User: The target is a eukaryotic cytochrome c oxidase copper chaperone: MGSNTSKAVVETAAIPTTGAGGEKPKCKACCACPETKRVRDACIVENGEENCTALIEAHKKCMREAGFQI

The starting binder is a nanobody: EVQLVESGGGLVQPGGSLRLSCTASGMKYSVLSMGWYRQAPGNQRELAATIFSSGVTVYADSVKGRFTISRDKNTVYLQMNSLKPEDTAVYYCHLIQGVTTTRVEVYWGQGTQVTVSS

Folding the sequences together gives this model.
């Protein structure tokens, strides 16, 4: 199977609309900006937080544009 | 299964330009982002640039203004201008598919060497 493309599976936080009934913190902030959140979380899991600064800031920017004080 | 085919690396002098390409095939789920990470010798792998399915782009501070990421269907391009020796690294194409609301699959290409040296 000599595949040159490698794969990893990453568990991320649930998208707020599907996880509303589960472990739900203060939902408003955790419900916003799911795309940047999922991509940020995947980067942190695979590469460590210090190597994902741009994605962390991208998620914060999305949250601020949605009206949250993050 | 997702396959990532990378091209475009090489050796260039400081101030030069290169354009990397990565073509993805075999996707079964929604693509969340495609992009490029890089790893210099002795360093950890870091994000260089990514483009989300929405069209939003994100760049590392170290490459802003010099690198431009773009996408045409399933091919992502990284235009690298004003290259510096510090940009020397293996550049890995990167793709994220959303399998479920809690699970993503992350794919890495083989890597292409970019060397910036006089």
């Amino acid at each position: 199977m000599g595949s040159n493309t490698s794969k990893a599976v990453v568990e991320t936080a649930a998208i707020p609309t599907t996880g509303a009934g589960g472990e739900k913190p203060k939902c408003k902030a955790c419900c916003a900006c799911p795309e940047t959140k999922r991509v940020r979380d995947a980067c942190i899991v695979e590469n460590g937080e210090e190597n994902c600064t741009a994605l962390i800031e991208a998620h914060k920017k999305c949250m601020r544009e949605a009206g949250f004080q993050i | 299964e997702v396959q990532l085919v990378e091209s475009g690396g090489g050796l260039v002098q400081p101030g030069g330009s290169l354009r990397l390409s990565c073509t993805a095939s075999g996707m079964k789920y929604s693509v969340l982002s495609m992009g490029w990470y890089r790893q210099a010798p002795g360093n950890q792998r870091e994000l260089a640039a990514t483009i989300f399915s929405s069209g939003v782009t994100v760049y590392a501070d170290s490459v802003k203004g010099r690198f431009t990421i773009s996408r045409d269907k399933n091919t992502v391009y990284l235009q690298m201008n004003s290259l510096k020796p510090e940009d020397t690294a293996v550049y890995y194409c990167h793709l994220i598919q959303g399998v479920t609301t809690t699970r993503v699959e992350v794919y890495w290409g083989q890597g292409t060497q970019v060397t910036v040296s006089s």

Where do they meet?

Expert: Every structure and outcome here is a computed prediction, and none is measured. Numbering runs sequentially along each chain, without an antibody scheme, and residues are the binder's unless marked as the target's.

CDR3 and the adjoining W108 pair backbone to backbone with target S6, A8, V10 and T12, an extended stretch near the N-terminus. The CDRs and framework also cover a helical surface running from target E35 to A58.

User: E105 forms a salt bridge with target K7. What does E105Y do?

Expert: It is predicted to be tolerated, and the starting design remains the running best. Tyrosine lies against target K7 and V9, so added packing may offset the lost charge pair.

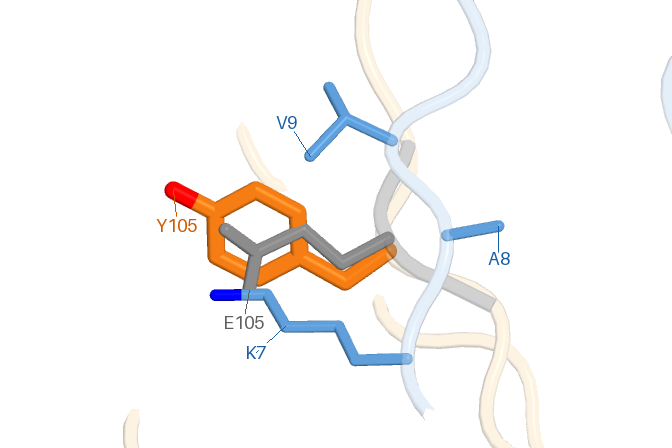
E105Y beside target K7, A8 and V9, with the old side chain gray, the new one orange and target residues blue. In every panel, a dashed line is a polar contact in that particular model; the text follows the consensus of the predictions, so the two can differ.

User: V58 nestles against target A54, L55 and A58. How about V58L?

Expert: Predicted binding is weaker. No reliable pose emerges, but this patch may lack room for the longer leucine.

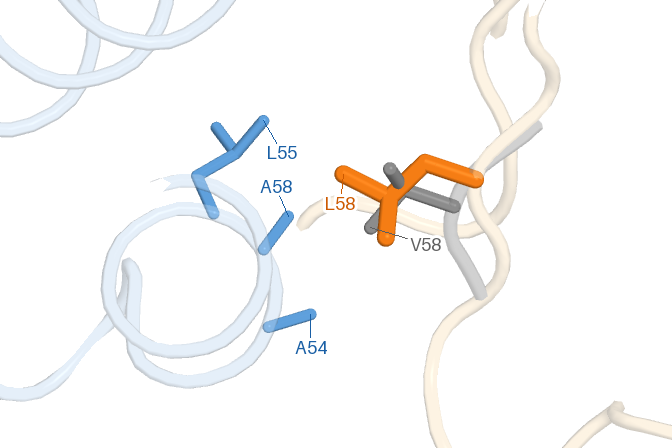
V58L near target A54, L55 and A58.

User: And Y59E/R103Q? Y59 grazes target A54. R103 touches target V9, forms a salt bridge with target E11 and has a backbone hydrogen bond to target R38.

Expert: The variant scores level with the running best and is not kept. E59 stays peripheral, while Q103 keeps the same partners and hydrogen-bonds to target E11, apparently an adequate substitute for the salt bridge.

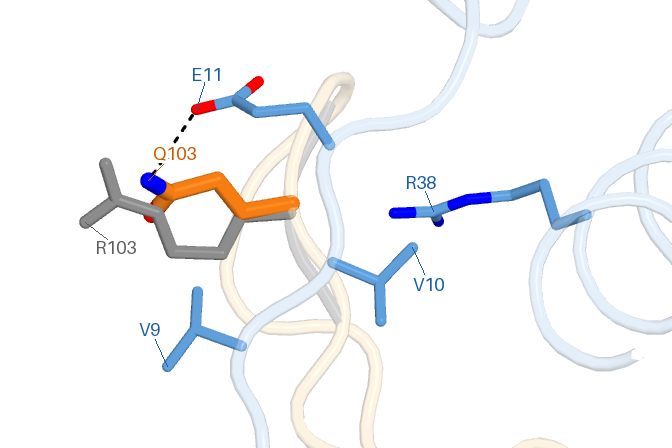
R103Q with target V9, V10, E11 and R38.

User: F52 covers target E35, T36, V39 and L55, while S54 brushes target E35. What about F52Q/S54N?

Expert: The pair is computed to be unfavorable, and its placement is uncertain. Putting polar glutamine on a partly hydrophobic patch could be the cost, though the two changes are not separated.

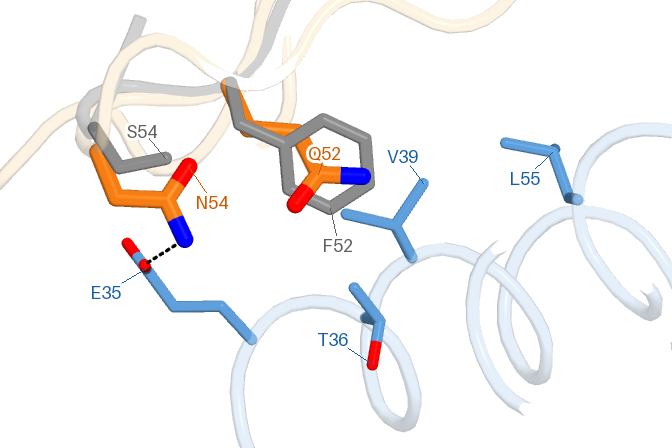
F52Q/S54N with target E35, T36, V39 and L55.

User: T100 has a backbone hydrogen bond to target R38. V106 pairs with target A8 and rests against target E46. How does T100D/V106E fare?

Expert: It scores below the running best. There is no dependable structure to inspect, but repulsion between E106 and target E46 is a plausible contributor.

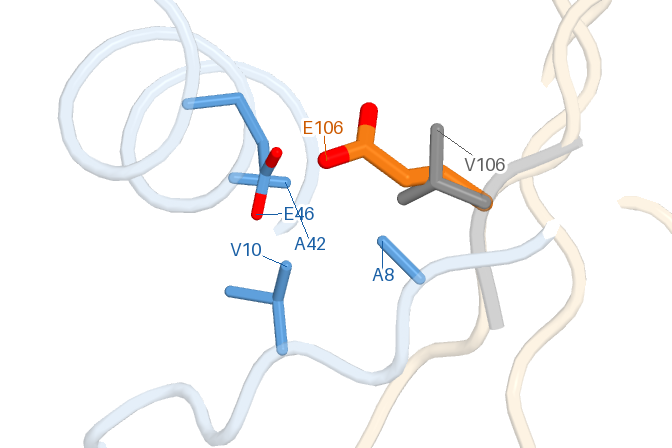
V106E near target A8, V10, A42 and E46.

User: What if that valine beside target E46 becomes serine, V106S?

Expert: Predicted binding is stronger, making this the running best. S106 retains the backbone pairing with target A8 and hydrogen-bonds to target E46, whose carboxylate probably suits a small hydroxyl donor. Elsewhere, binder E46 and L47 gain contacts with target N51, while I96 leaves target V39.

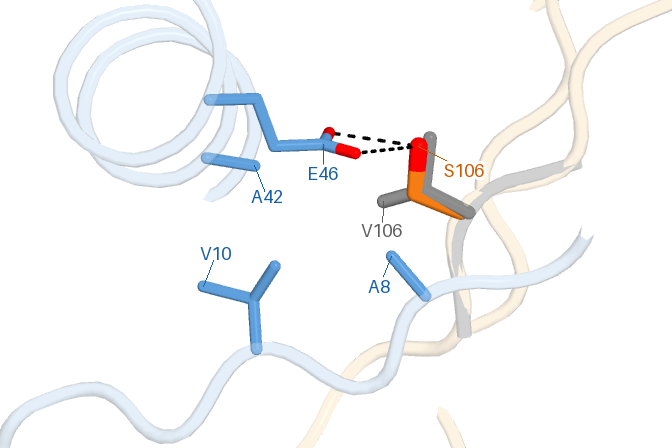
V106S near target A8, V10, A42 and E46.

User: S106 now bonds to target E46, and Y107 lies on target T5 and K7. What does S106G/Y107F do?

Expert: It is predicted to be damaging. F107 preserves the ring's contacts and G106 the backbone pairing, but the serine's hydrogen bond disappears. That loss may matter, even though H94 picks up a bond to target E46.

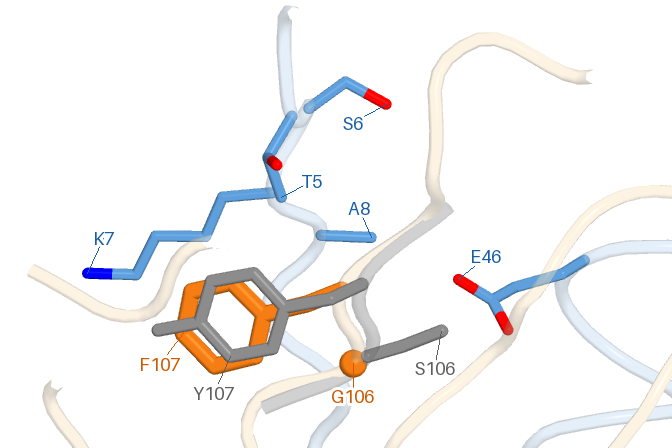
S106G/Y107F with target T5, K7, A8 and E46.

User: In the running best, S54 hydrogen-bonds to target E35 and S106 to target E46. How about S54K/S106R?

Expert: Predicted affinity is far lower, with no trustworthy pose. Positive charges look complementary to those glutamates, but such long side chains may not fit where serines do.

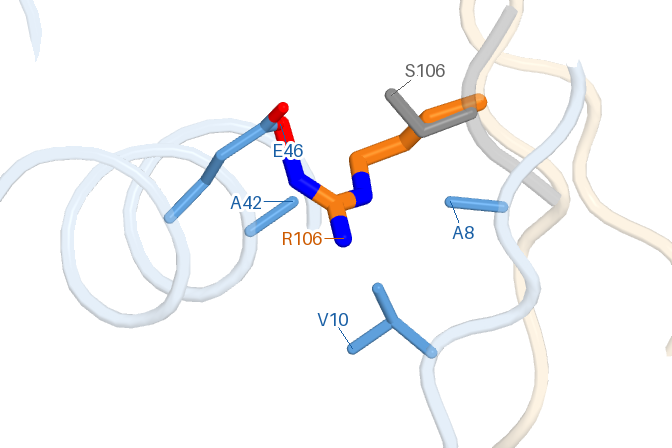
S106R near target A8, V10, A42 and E46.

User: H94 only skims target E46, as G98 does target R38. What happens with H94N/G98L?

Expert: The pair is predicted to be advantageous and joins V106S in the running best. L98 leans on target R38, while N94 has no persistent target contact. L32 gains target V39, and backbone bonds to target R38 rearrange. Leucine may suit the arginine's hydrocarbon stem, but either change could be responsible.

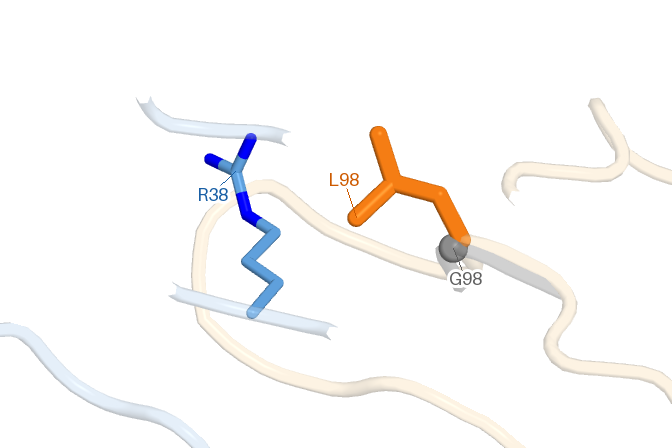
G98L beside target R38.

User: With L98 on target R38 and S106 bonded to target E46, what does reverting both, L98G/S106V, do?

Expert: Predicted binding is about the same, so the running best stands. The leucine packing and serine hydrogen bond go, while T100 regains target R38 and W108 meets target N47. This variant differs from the start only by H94N, suggesting that N94 helps, though its contacts do not explain how. Serine's advantage over valine may depend on context.

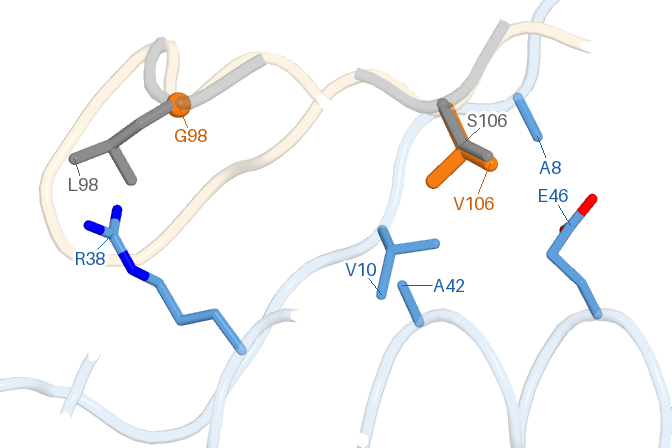
L98G/S106V with target A8, R38, A42 and E46.

User: V104 pairs with target V10 and sits between target V10 and R38. Y107 touches target T5 and K7. What about V104Y/Y107N?

Expert: This variant is computed to be unfavorable. Y104 contacts target A42 but loses the backbone pairing, N107 makes no lasting contact, and L4 releases target T5. Together the changes seem to loosen the hold on the target's strand.

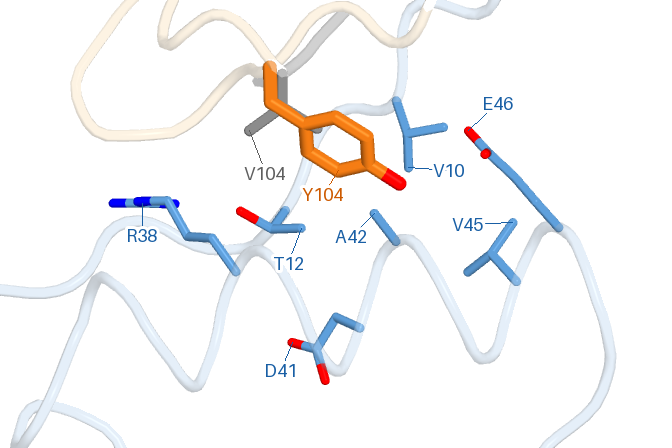
V104Y among target V10, T12, R38, A42 and E46.

User: S33 touches target V39, and F52 spans target E35, T36, V39 and L55. How does S33A/F52V compare?

Expert: It scores about even and is not carried forward. A33 keeps target V39, whereas V52 reaches only target E35. New contacts from T50 to target L55 and S54 to target E35 may compensate for the missing ring.

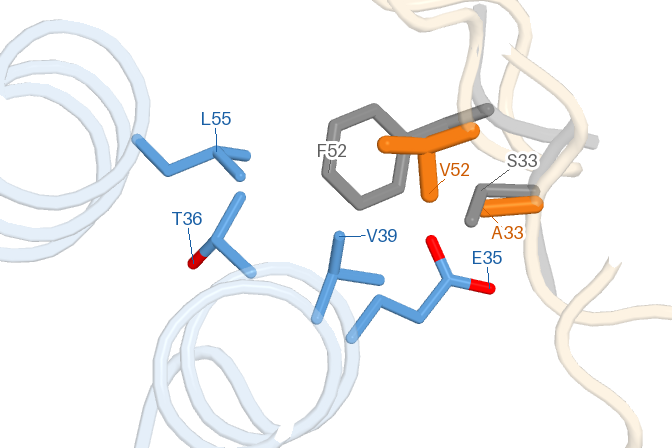
S33A/F52V with target E35, T36, V39 and L55.

User: L98 and V104 both touch target R38, and V104 also holds target V10. What does L98E/V104Y do?

Expert: Predicted binding is much weaker. Yet E98 forms a salt bridge with target R38, and Y104 keeps the valine's contacts. Nearby, T101 and T102 lose backbone hydrogen bonds to target R38 and T12, respectively. Crowding by tyrosine or the cost of burying glutamate may contribute, but the contacts hardly explain so large a drop.

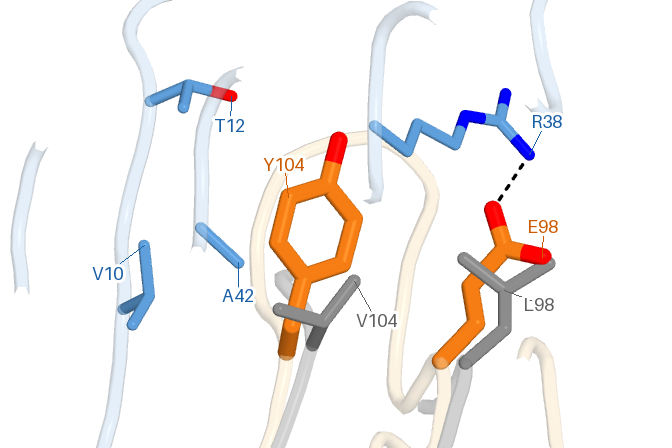
L98E/V104Y with target V10, T12, R38 and A42.

User: And V104M/E105Y, changing the valine on target V10 and R38 and the glutamate paired with target K7?

Expert: Predicted affinity is higher, and both changes enter the running best. M104 keeps the valine's contacts and extends to target A42. Y105 lies on target K7 and V9, and R103 gains a salt bridge with target E11. Since E105Y was neutral in the starting design, flexible methionine filling the space between strand and helix is a likely explanation, though it is not isolated here.

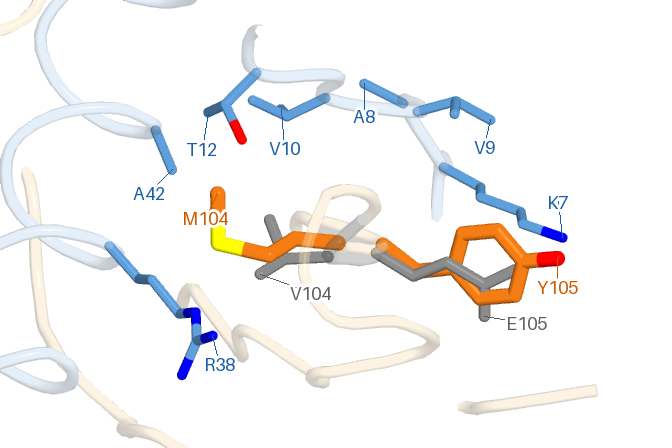
V104M/E105Y with target K7, V9, V10, R38 and A42.

User: T101 makes only glancing contact with target T12 and R38. What about T101R?

Expert: The change is predicted to be tolerated but is not kept. R101 has a backbone hydrogen bond to target R38, which seems to add little.

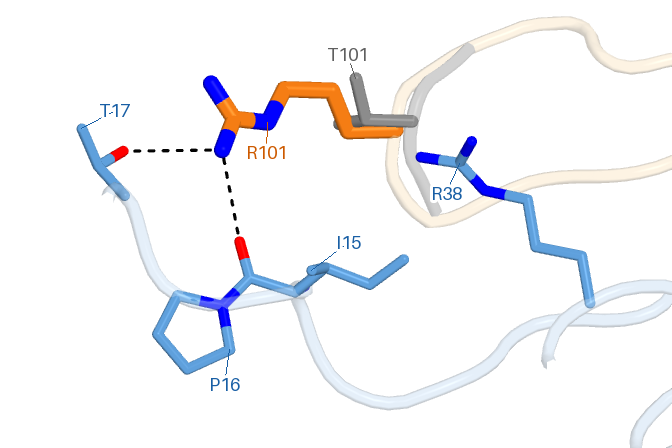
T101R near target I15, P16, T17 and R38.

User: S106 still bonds to target A8 and E46. What does S106G do alone?

Expert: It scores below the running best. Pairing with target A8 survives, but the bond to target E46 is lost. Valine also lacks that bond and was tolerated alongside L98G, so glycine's flexibility or lack of bulk probably matters too.

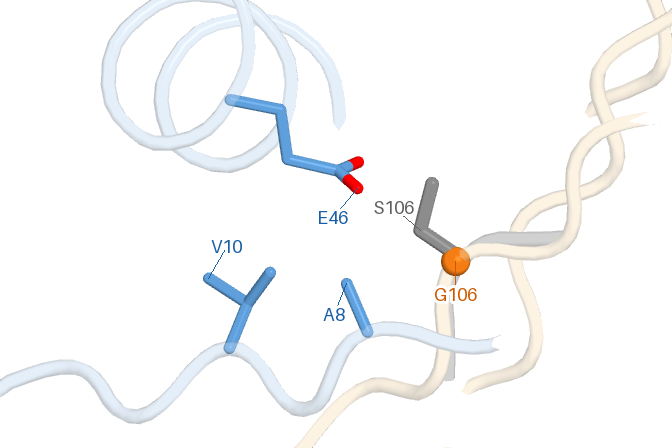
S106G with target A8, V10 and E46.

User: N94 hardly reaches target E46, while M104 contacts target V10, R38 and A42. How does N94H/M104Q fare?

Expert: It is predicted to be severely damaging. H94 remains marginal. Q104 keeps the backbone pairing and its contact with target R38, but no longer packs against target V10 or A42. A polar amide probably suits that hydrophobic space poorly, though restoring histidine may share the blame.

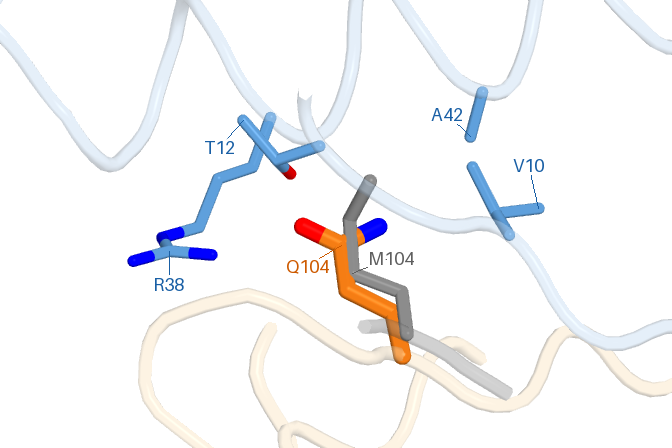
M104Q with target V10, T12, R38 and A42.

User: S33 rests against target V39. What about S33A by itself?

Expert: Predicted affinity is essentially unchanged, and the running best stays. Alanine still touches target V39, suggesting the hydroxyl is dispensable.

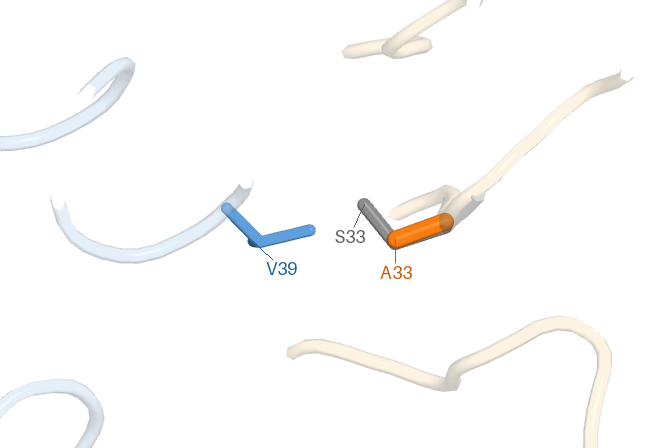
S33A beside target V39.

User: Which design is best overall?

Expert: The one carrying H94N/G98L/V104M/E105Y/S106 in place of the original residues, its serine coming from V106S. It has a confidently modelled interface and far stronger predicted binding than the start: EVQLVESGGGLVQPGGSLRLSCTASGMKYSVLSMGWYRQAPGNQRELAATIFSSGVTVYADSVKGRFTISRDKNTVYLQMNSLKPEDTAVYYCNLIQLVTTTRMYSYWGQGTQVTVSS

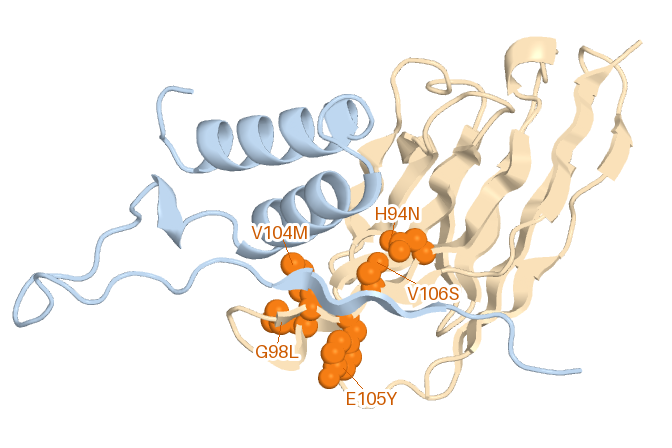
The final complex, with the target pale blue, the binder pale orange and side chains that differ from the start as orange spheres.

User: What does this target want from a binder?

Expert: The predictions favor backbone pairing from binder positions 102, 104, 106 and 108 along the target's strand. They favor flexible, hydrophobic methionine at 104 against target V10, R38 and A42, and small serine at 106 beside target E46, although valine can serve in some contexts. The best design also has an aromatic ring at 107 over target T5 and K7, and N94 together with L98, which rests on target R38. On the helices, compact valine suits 58 and a hydrophobic residue appears to suit 52. Positions 33, 59, 101, 103 and 105 accept the substitutions tried.

The predictions disfavor leucine at 58 and glycine at 106. On the less certain evidence of paired changes, they also argue against long charged side chains at 106, tyrosine or glutamine at 104, glutamine at 52, glutamate at 98 and asparagine at 107.